# Side-chain swaps in a minibinder for a NifU family protein

The target, a NifU family protein from Clostridia (possibly one domain of it): MNKIQQVVSDRIRPALQGHGGDMTITSFSNGILKFKFTGMCSNCPSAWITTEELVKNEILSNVPEVKDVQMEFAVSDELIDMAKKLLNHET

The starting binder, 92 residues long: SIAEEFRSRQMGAKILAIVIPNLPKEDREKVFDLEVESKRLFLEVDSMMKAGASDKDIIRVKKRYKRVLMRIADKLEELLAEQRKKKAKKNN

This is the structural model for those sequences.
């Protein structure tokens, strides 16, 4: 856990704060790290994708104990509608 | 552009991939076969492009890939609507 928090503090949080965002680790169990994206852009799908990729890449590269990284959030109709628009190239 | 269309579709697919783990286990199981099929089709498109398959064949597989992703999205909407009905009954 301390190594994970160090990677977050040193490598991840500075990049997120540049975009007005932050993250909180919610759990680490069975090699799976779960986190939430927080801040002003937490409802921007492009920010979600970029953040999930950043956290996953940095953690998996620097913390061998972590086997997978998952972003937690409340599933909403707006998010699924956004996905459908992207699949149809409407955004 | 064709490149921008594929990038947009991949962003949509990533949103769906982030959504599915946040569903209850029961609901995740309802989309599992579609998720597997979508991953297989993505790899098939990638393989065909590397092997130099015809544009016609690649377009056909890309259309099937889009269709499967849309089916996932439609199923997720259905599951959320069912969750709302359960929540409303509980509050009654």
């Amino acid at each position: 856990m301390n190594k994970i928090q160090q990677v977050v503090s040193d490598r991840i949080r500075p990049a997120l704060q540049g975009h007005g965002g932050d993250m909180t680790i919610t759990s680490f169990s069975n090699g799976i790290l779960k986190f939430k994206f927080t801040g002003m852009c937490s409802n921007c799908p492009s920010a979600w994708i970029t953040t999930e990729e950043l956290v996953k890449n940095e953690i998996l590269s620097n913390v061998p104990e972590v086997k997978d990284v998952q972003m937690e959030f409340a599933v909403s109709d707006e998010l699924i509608d956004m996905a459908k628009k992207l699949l149809n190239h409407e955004t | 552009s064709i490149a921008e269309e594929f990038r947009s579709r991949q962003m949509g697919a990533k949103i769906l991939a982030i959504v599915i783990p946040n569903l209850p286990k029961e609901d995740r199981e309802k989309v599992f076969d579609l998720e597997v099929e979508s991953k297989r089709l993505f790899l098939e498109v990638d393989s065909m492009m590397k092997a130099g398959a015809s544009d016609k064949d690649i377009i056909r597989v890309k259309k099937r890939y889009k269709r499967v992703l849309m089916r996932i999205a439609d199923k997720l909407e259905e599951l959320l609507a069912e969750q709302r009905k359960k929540k409303a009954k509980k509050n009654n």

The site spans the target's helical residues W48 to K56, an extended stretch from Q70 to S76, and a helix from D77 to N88 followed by a short tail. The binder meets it with helix 1, the loop after it, and helix 3. All structures and binding effects here are model predictions, not experimental findings. Each design applies one or more swaps to the running best and is compared with it.

## E5T/S8A/I18M/V19I

How does E5T/S8A/I18M/V19I, in helix 1, affect recognition of the target? Predicted recognition improves, and this design becomes the running best.

Binder M18 keeps the isoleucine's contacts with target E52 and F73, trading target M71 for W48 and I49. Binder I19 touches target F73, V75 and L79, as valine did. Binder T5 hydrogen-bonds to the backbone of target T91, where glutamate lay against target H89. Binder A8 still touches that histidine but lacks serine's hydrogen bond to the target L86 backbone, while binder R9 gains one to the target L87 backbone. Fuller hydrophobic packing may help, but no single swap can take the credit.

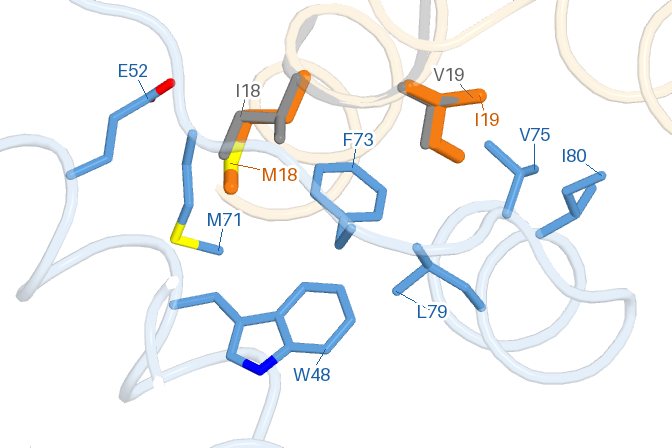
I18M and V19I near target W48, M71, F73, V75 and L79, with old side chains gray, new ones orange and target residues blue. Dashes in these pictures mark polar contacts in a single prediction; the text goes by what most predictions agree on, which may be fewer bonds.

## K66R

Does K66R, in helix 3, make the binder less effective? No, it is predicted to be more effective, and the swap is carried forward.

The lysine hydrogen-bonded to target N88 and rested against it, whereas the arginine only grazes target L87. Meanwhile, binder T5 gains hydrogen bonds to target H89 and T91. The tail may settle better, but the contacts at position 66 do not explain the gain.

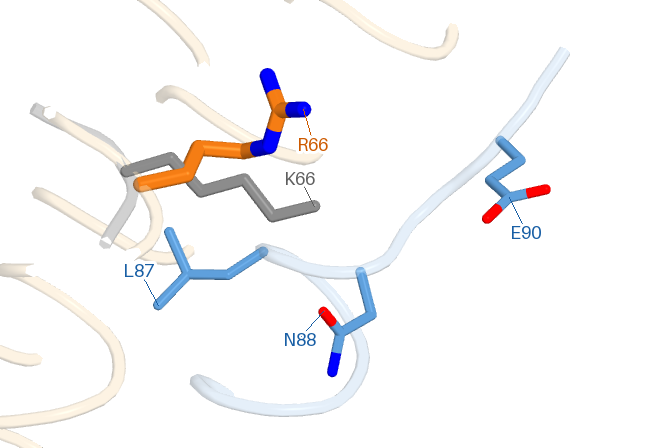
K66R beside target L87, N88 and E90.

## L16F

Would L16F, in helix 1, disrupt binding? Yes, predicted binding is severely disrupted, and the swap is dropped.

Binder L16 sits against target A83, and with phenylalanine no reliable bound arrangement emerges. A rigid ring probably cannot fit where leucine meets the target helix so closely.

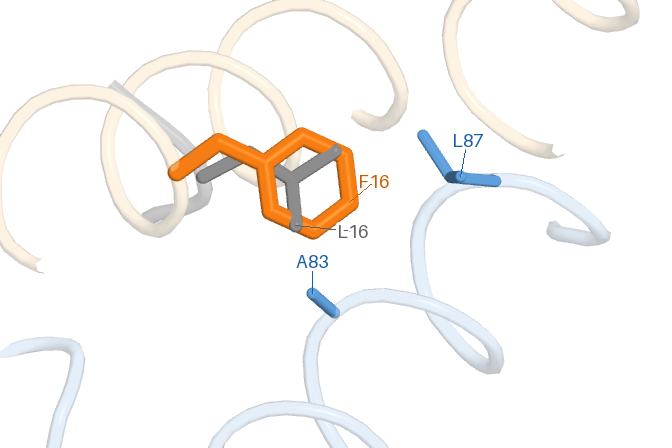
L16F with target A83 and L87.

## G12F

Is G12F, also in helix 1, bad news for binding? Yes, the prediction is very bad news, and the glycine stays.

Binder G12 only brushes target A83, L86 and L87, and the phenylalanine design has no dependable placement. Light contact need not mean spare room: lacking a side chain, glycine may be what lets the helices approach.

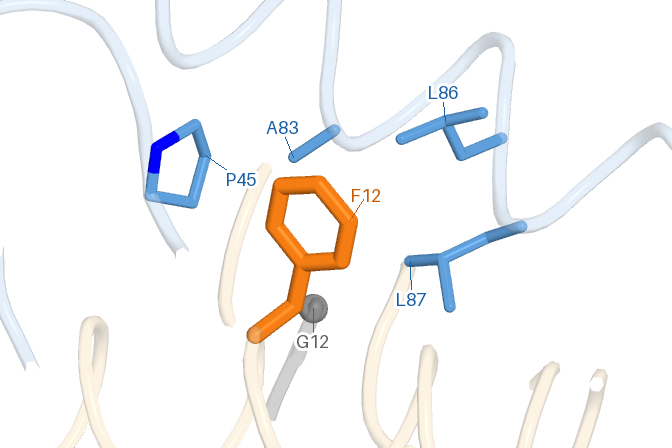
G12F amid target P45, A83, L86 and L87.

## I15E/L16D/L69V/E77K

What does I15E/L16D/L69V/E77K do to recognition? Predicted recognition suffers greatly, and the running best stands.

Beforehand, binder I15 touches target I49, L79, M82 and A83, binder L16 touches target A83, and binder L69 touches target L87. Binder E77 forms a salt bridge with target K84. The new design yields no trustworthy complex. Burying acidic groups on a hydrophobic surface is costly and is a likely cause, though the swaps are not separated here.

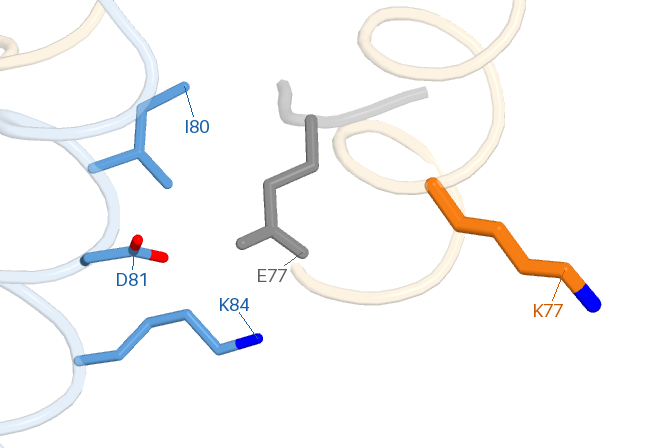
E77K, laid onto the earlier design's pose, with target I80, D81 and K84.

## A13V/L16M/L69I/A73Y

Does A13V/L16M/L69I/A73Y leave the binder less effective? Yes, it is predicted to be less effective, and the swaps are set aside.

In helix 3, binder Y73 spreads across target I80, A83, K84 and L87, where alanine met only K84. Binder I69 still rests on target L87, and binder V13 still skims it. However, binder M16 loses steady contact with the target, and binder I15, M70 and L76 lose target M82, N88 and I80, respectively. The tyrosine may wedge the surfaces apart, though the other swaps could share the blame.

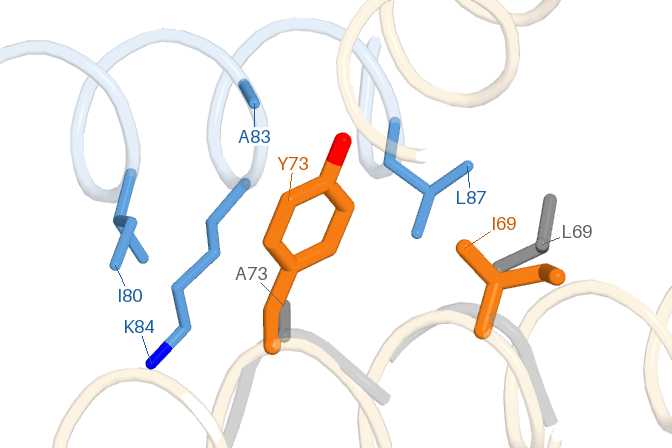
A73Y and L69I facing target I80, A83, K84 and L87.

## A8F

Would A8F, in helix 1, disturb binding? Yes, binding is predicted to weaken, so the alanine remains.

The ring keeps alanine's contact with target H89 and adds target L86. Yet binder T5 loses its hydrogen bond to that histidine, and binder I15 loses target I49. The bulk seems to displace neighbouring contacts worth more than it adds.

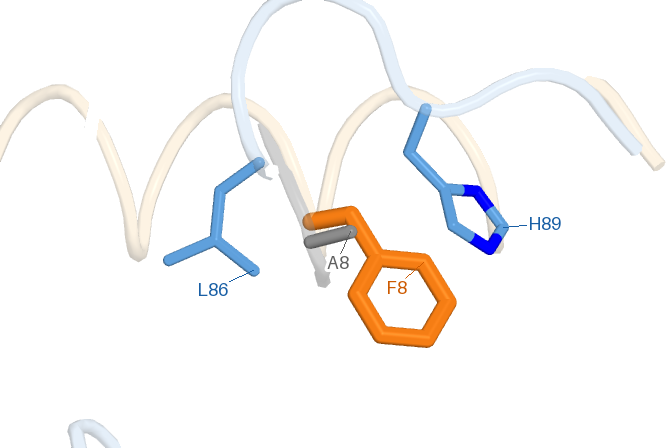
A8F next to target L86 and H89.

## R9L/I15V/I19V/R66A

Is R9L/I15V/I19V/R66A bad news for the binder? Yes, predicted binding falls sharply, and none of the swaps is kept.

No convincing complex is found. Leucine cannot make binder R9's hydrogen bonds to the backbone of target L87 and H89. The valines shorten binder side chains that meet target L79 and its hydrophobic neighbours, while R66A removes only a glancing contact with target L87. Lost hydrogen bonds and thinner packing may add up.

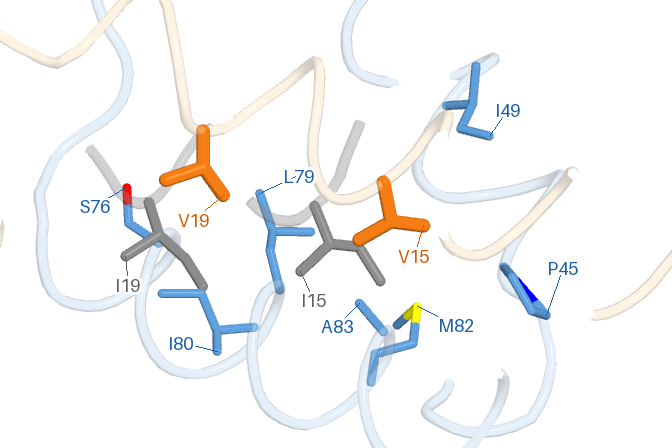
I15V and I19V near target I49, L79, I80, M82 and A83.

## I2K

How does I2K, at the start of helix 1, affect recognition? Predicted recognition is essentially the same, and the running best is unchanged.

Either side chain just grazes target T91, so the position probably tolerates a charge because it is exposed. Binder S1 and T5 lose hydrogen bonds to that threonine at no evident cost.

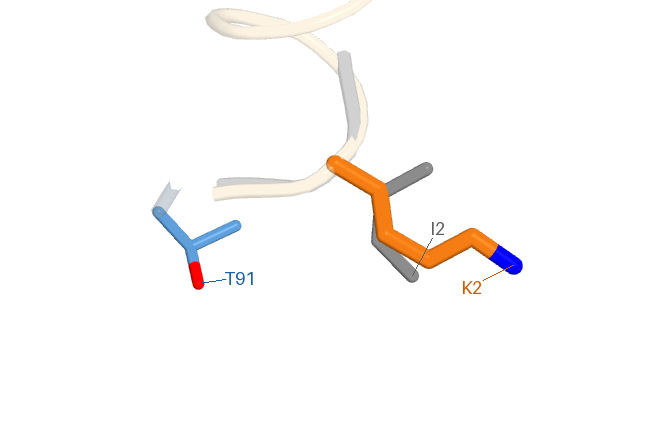
I2K beside target T91.

## E4L

Does E4L, in helix 1, make the binder less effective? No, it is predicted to be about equally effective, and the swap is not adopted.

Like glutamate, leucine hardly reaches target H89, so its hydrophobic surface probably has little to cover. Binder K14 gains a salt bridge with target E52, while binder M11 loses target L86 and binder S1 and T5 lose hydrogen bonds to target T91.

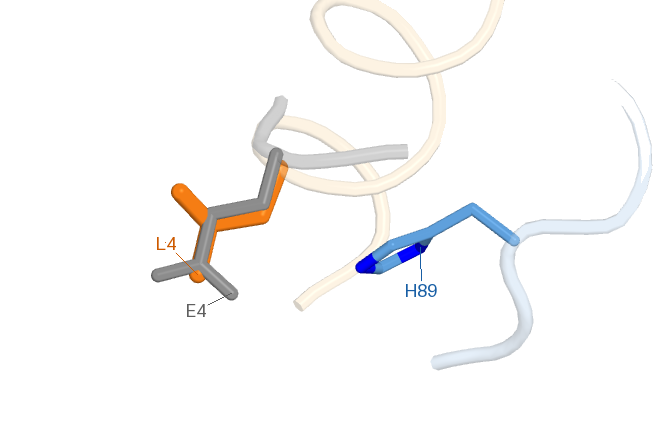
E4L beside target H89.

## A13I/K14R/A73K/R84K

Would A13I/K14R/A73K/R84K disrupt binding? Yes, the predicted disruption is severe, and the design is discarded.

The binder is no longer placed with confidence. K14R and R84K keep the positive charges that paired with target E53 and D77. A13I adds bulk near target L87, and A73K puts a long, positive side chain where alanine touched target K84. Crowding and repulsion are plausible, but neither is isolated.

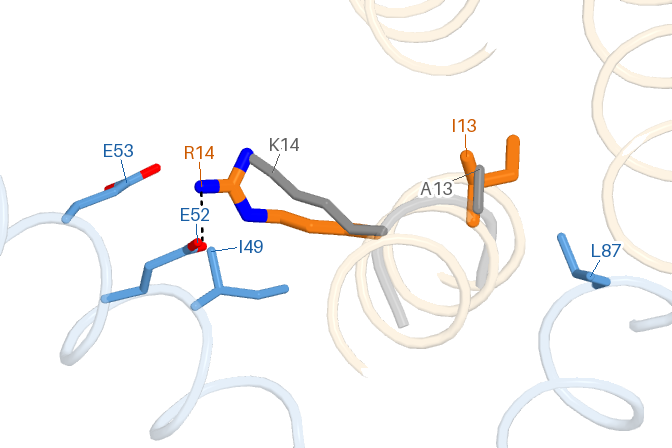
K14R and A13I with target I49, E52, E53 and L87.

## L16M/N22D/D74I/E77Y

Is L16M/N22D/D74I/E77Y bad news for binding? Yes, very bad news in the prediction, so the running best holds.

The model finds no credible docking. Binder N22, in the loop, hydrogen-bonds to the backbone of target M71 and F73, and aspartate lacks its side-chain donor. D74I and E77Y remove both acidic partners of target K84, and L16M alters the contact with target A83. Any of these could contribute.

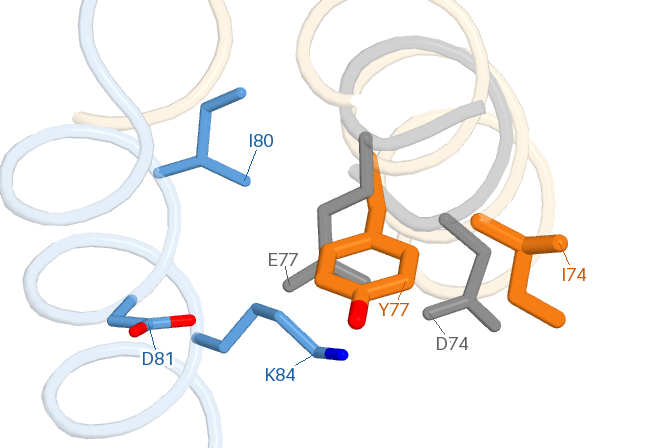
E77Y and D74I, laid onto the earlier design's pose, with target I80, D81 and K84.

## E77K

What does E77K alone, in helix 3, do to recognition? Predicted recognition looks much the same, and the glutamate stays.

Glutamate pairs with target K84 but lies near the like charge of target D81. Lysine pairs with D81 instead, and both touch target I80. One salt bridge apparently substitutes for another, so this swap by itself is unlikely to explain the result for I15E/L16D/L69V/E77K.

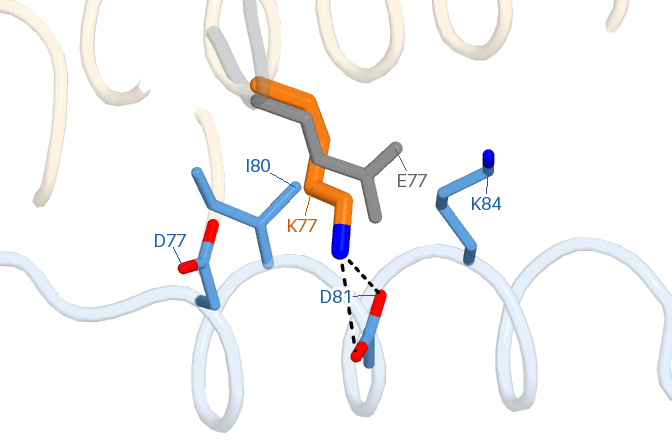
E77K among target D77, I80, D81 and K84.

## L76F

Does L76F, in helix 3, render the binder less effective? Yes, it is predicted to be far less effective, and the leucine is retained.

Binder L76 lies against target I80, and phenylalanine leaves the binding arrangement unresolved. The ring may crowd the interface or the binder's own core.

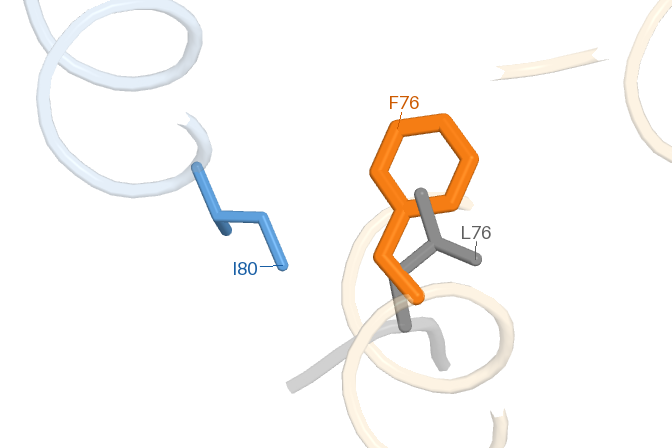
L76F opposite target I80.

## I2M/E4S/R9F/K14R

Would I2M/E4S/R9F/K14R, all in helix 1, disturb binding? Yes, predicted binding weakens, and the swaps are left behind.

Binder F9 still touches target L87 but cannot make arginine's backbone hydrogen bonds. Binder M2 and S4 lose their predecessors' faint contacts, binder S1 lets go of target T91, and binder T5 lets go of target H89. Binder R14 stays on target I49 but shifts its salt bridge from target E53 to E52, near the positive K56. A looser hold on the tail is a reasonable, unproven explanation.

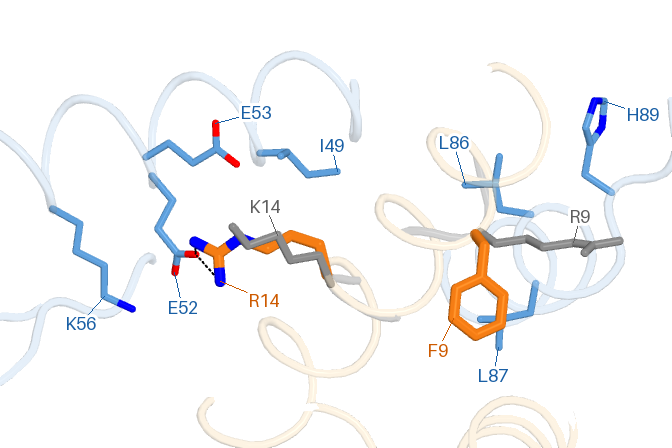
R9F and K14R with target I49, E52, E53, K56, L87 and H89.

## I15L

Is I15L, in helix 1, bad news for binding? No, the prediction is good news, and this design becomes the running best.

Leucine keeps target L79, M82 and A83 while giving up I49. Binder M18 gains target M71, and binder K14 gains a salt bridge with target E52. Binder M11 loses target L86, and binder S1 and T5 lose hydrogen bonds to target T91. Leucine branches farther from the backbone and favors helices, which may seat helix 1 better.

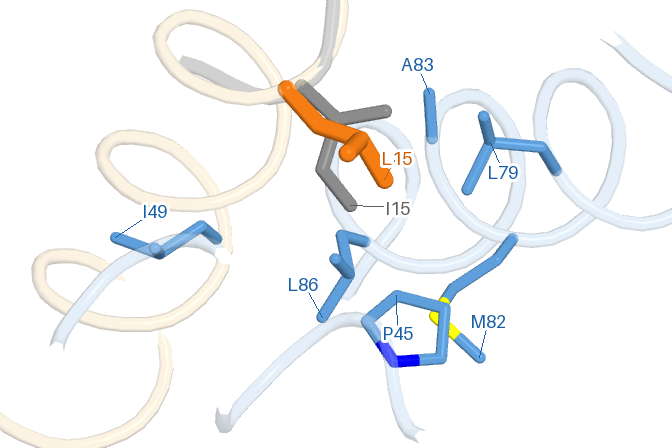
I15L among target P45, I49, L79, M82, A83 and L86.

## P21R

How does P21R, in the loop after helix 1, affect recognition? Predicted recognition suffers, and the proline stays.

Arginine keeps the contact with target Q70 and forms a salt bridge with target E52, while binder I19 gains target I80. However, binder K14 loses its own bridge to E52, and binder T5 and R9 lose hydrogen bonds to target H89. The arginine may merely take over lysine's partner while sacrificing proline's rigidity.

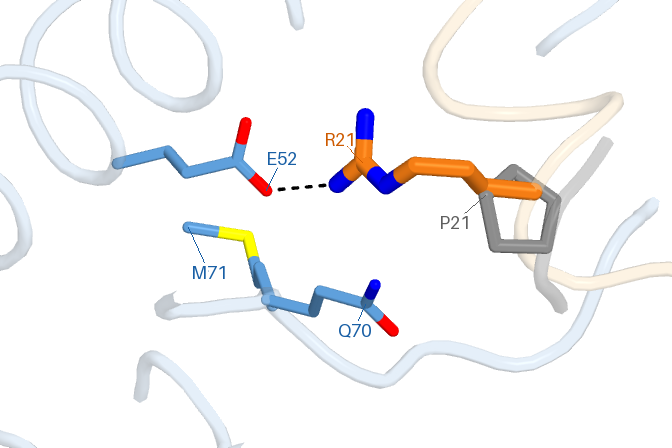
P21R near target E52, Q70 and M71.

## What this target wants from a binder

The overall best carries E5T/S8A/I15L/I18M/V19I/K66R and is predicted to bind far better than the start, with a confidently modelled interface.

Its sequence: SIAETFRARQMGAKLLAMIIPNLPKEDREKVFDLEVESKRLFLEVDSMMKAGASDKDIIRVKKRYRRVLMRIADKLEELLAEQRKKKAKKNN

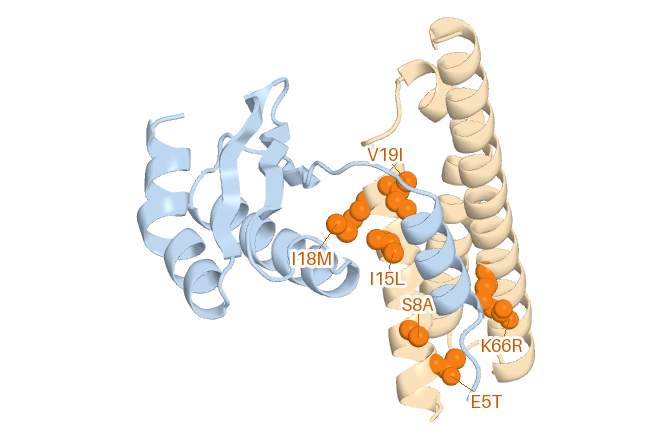
The final complex, with the target pale blue, the binder pale orange and side chains that differ from the start as orange spheres.

The predictions favor a hydrophobic centre of aliphatic side chains. Binder L15 and L16 cover target A83, with L15 also reaching target L79 and M82. Binder M18 and I19 cover the patch around target F73, and binder L69, M70 and L76 meet the target helix from I80 to N88.

Around this centre, the favored design has hydrogen-bonding side chains at binder T5 and R9 for the target's tail, and at N22 for the backbone of target M71 and F73, with proline just before it. Binder K14, D74 and R84 complement target E52, K84 and D77, although these pairs are not tested singly. Binder position 77 accepts either charge, and positions 2 and 4 appear tolerant. Arginine is preferred to lysine at 66 for unclear reasons.

The predictions also favor keeping binder positions 8 and 12 small and avoiding phenylalanine at 8, 12, 16 and 76. Less certainly, since the evidence comes from combined swaps, they argue against acids at 15 and 16, bulk at 73, and replacing R9 with a hydrophobic residue.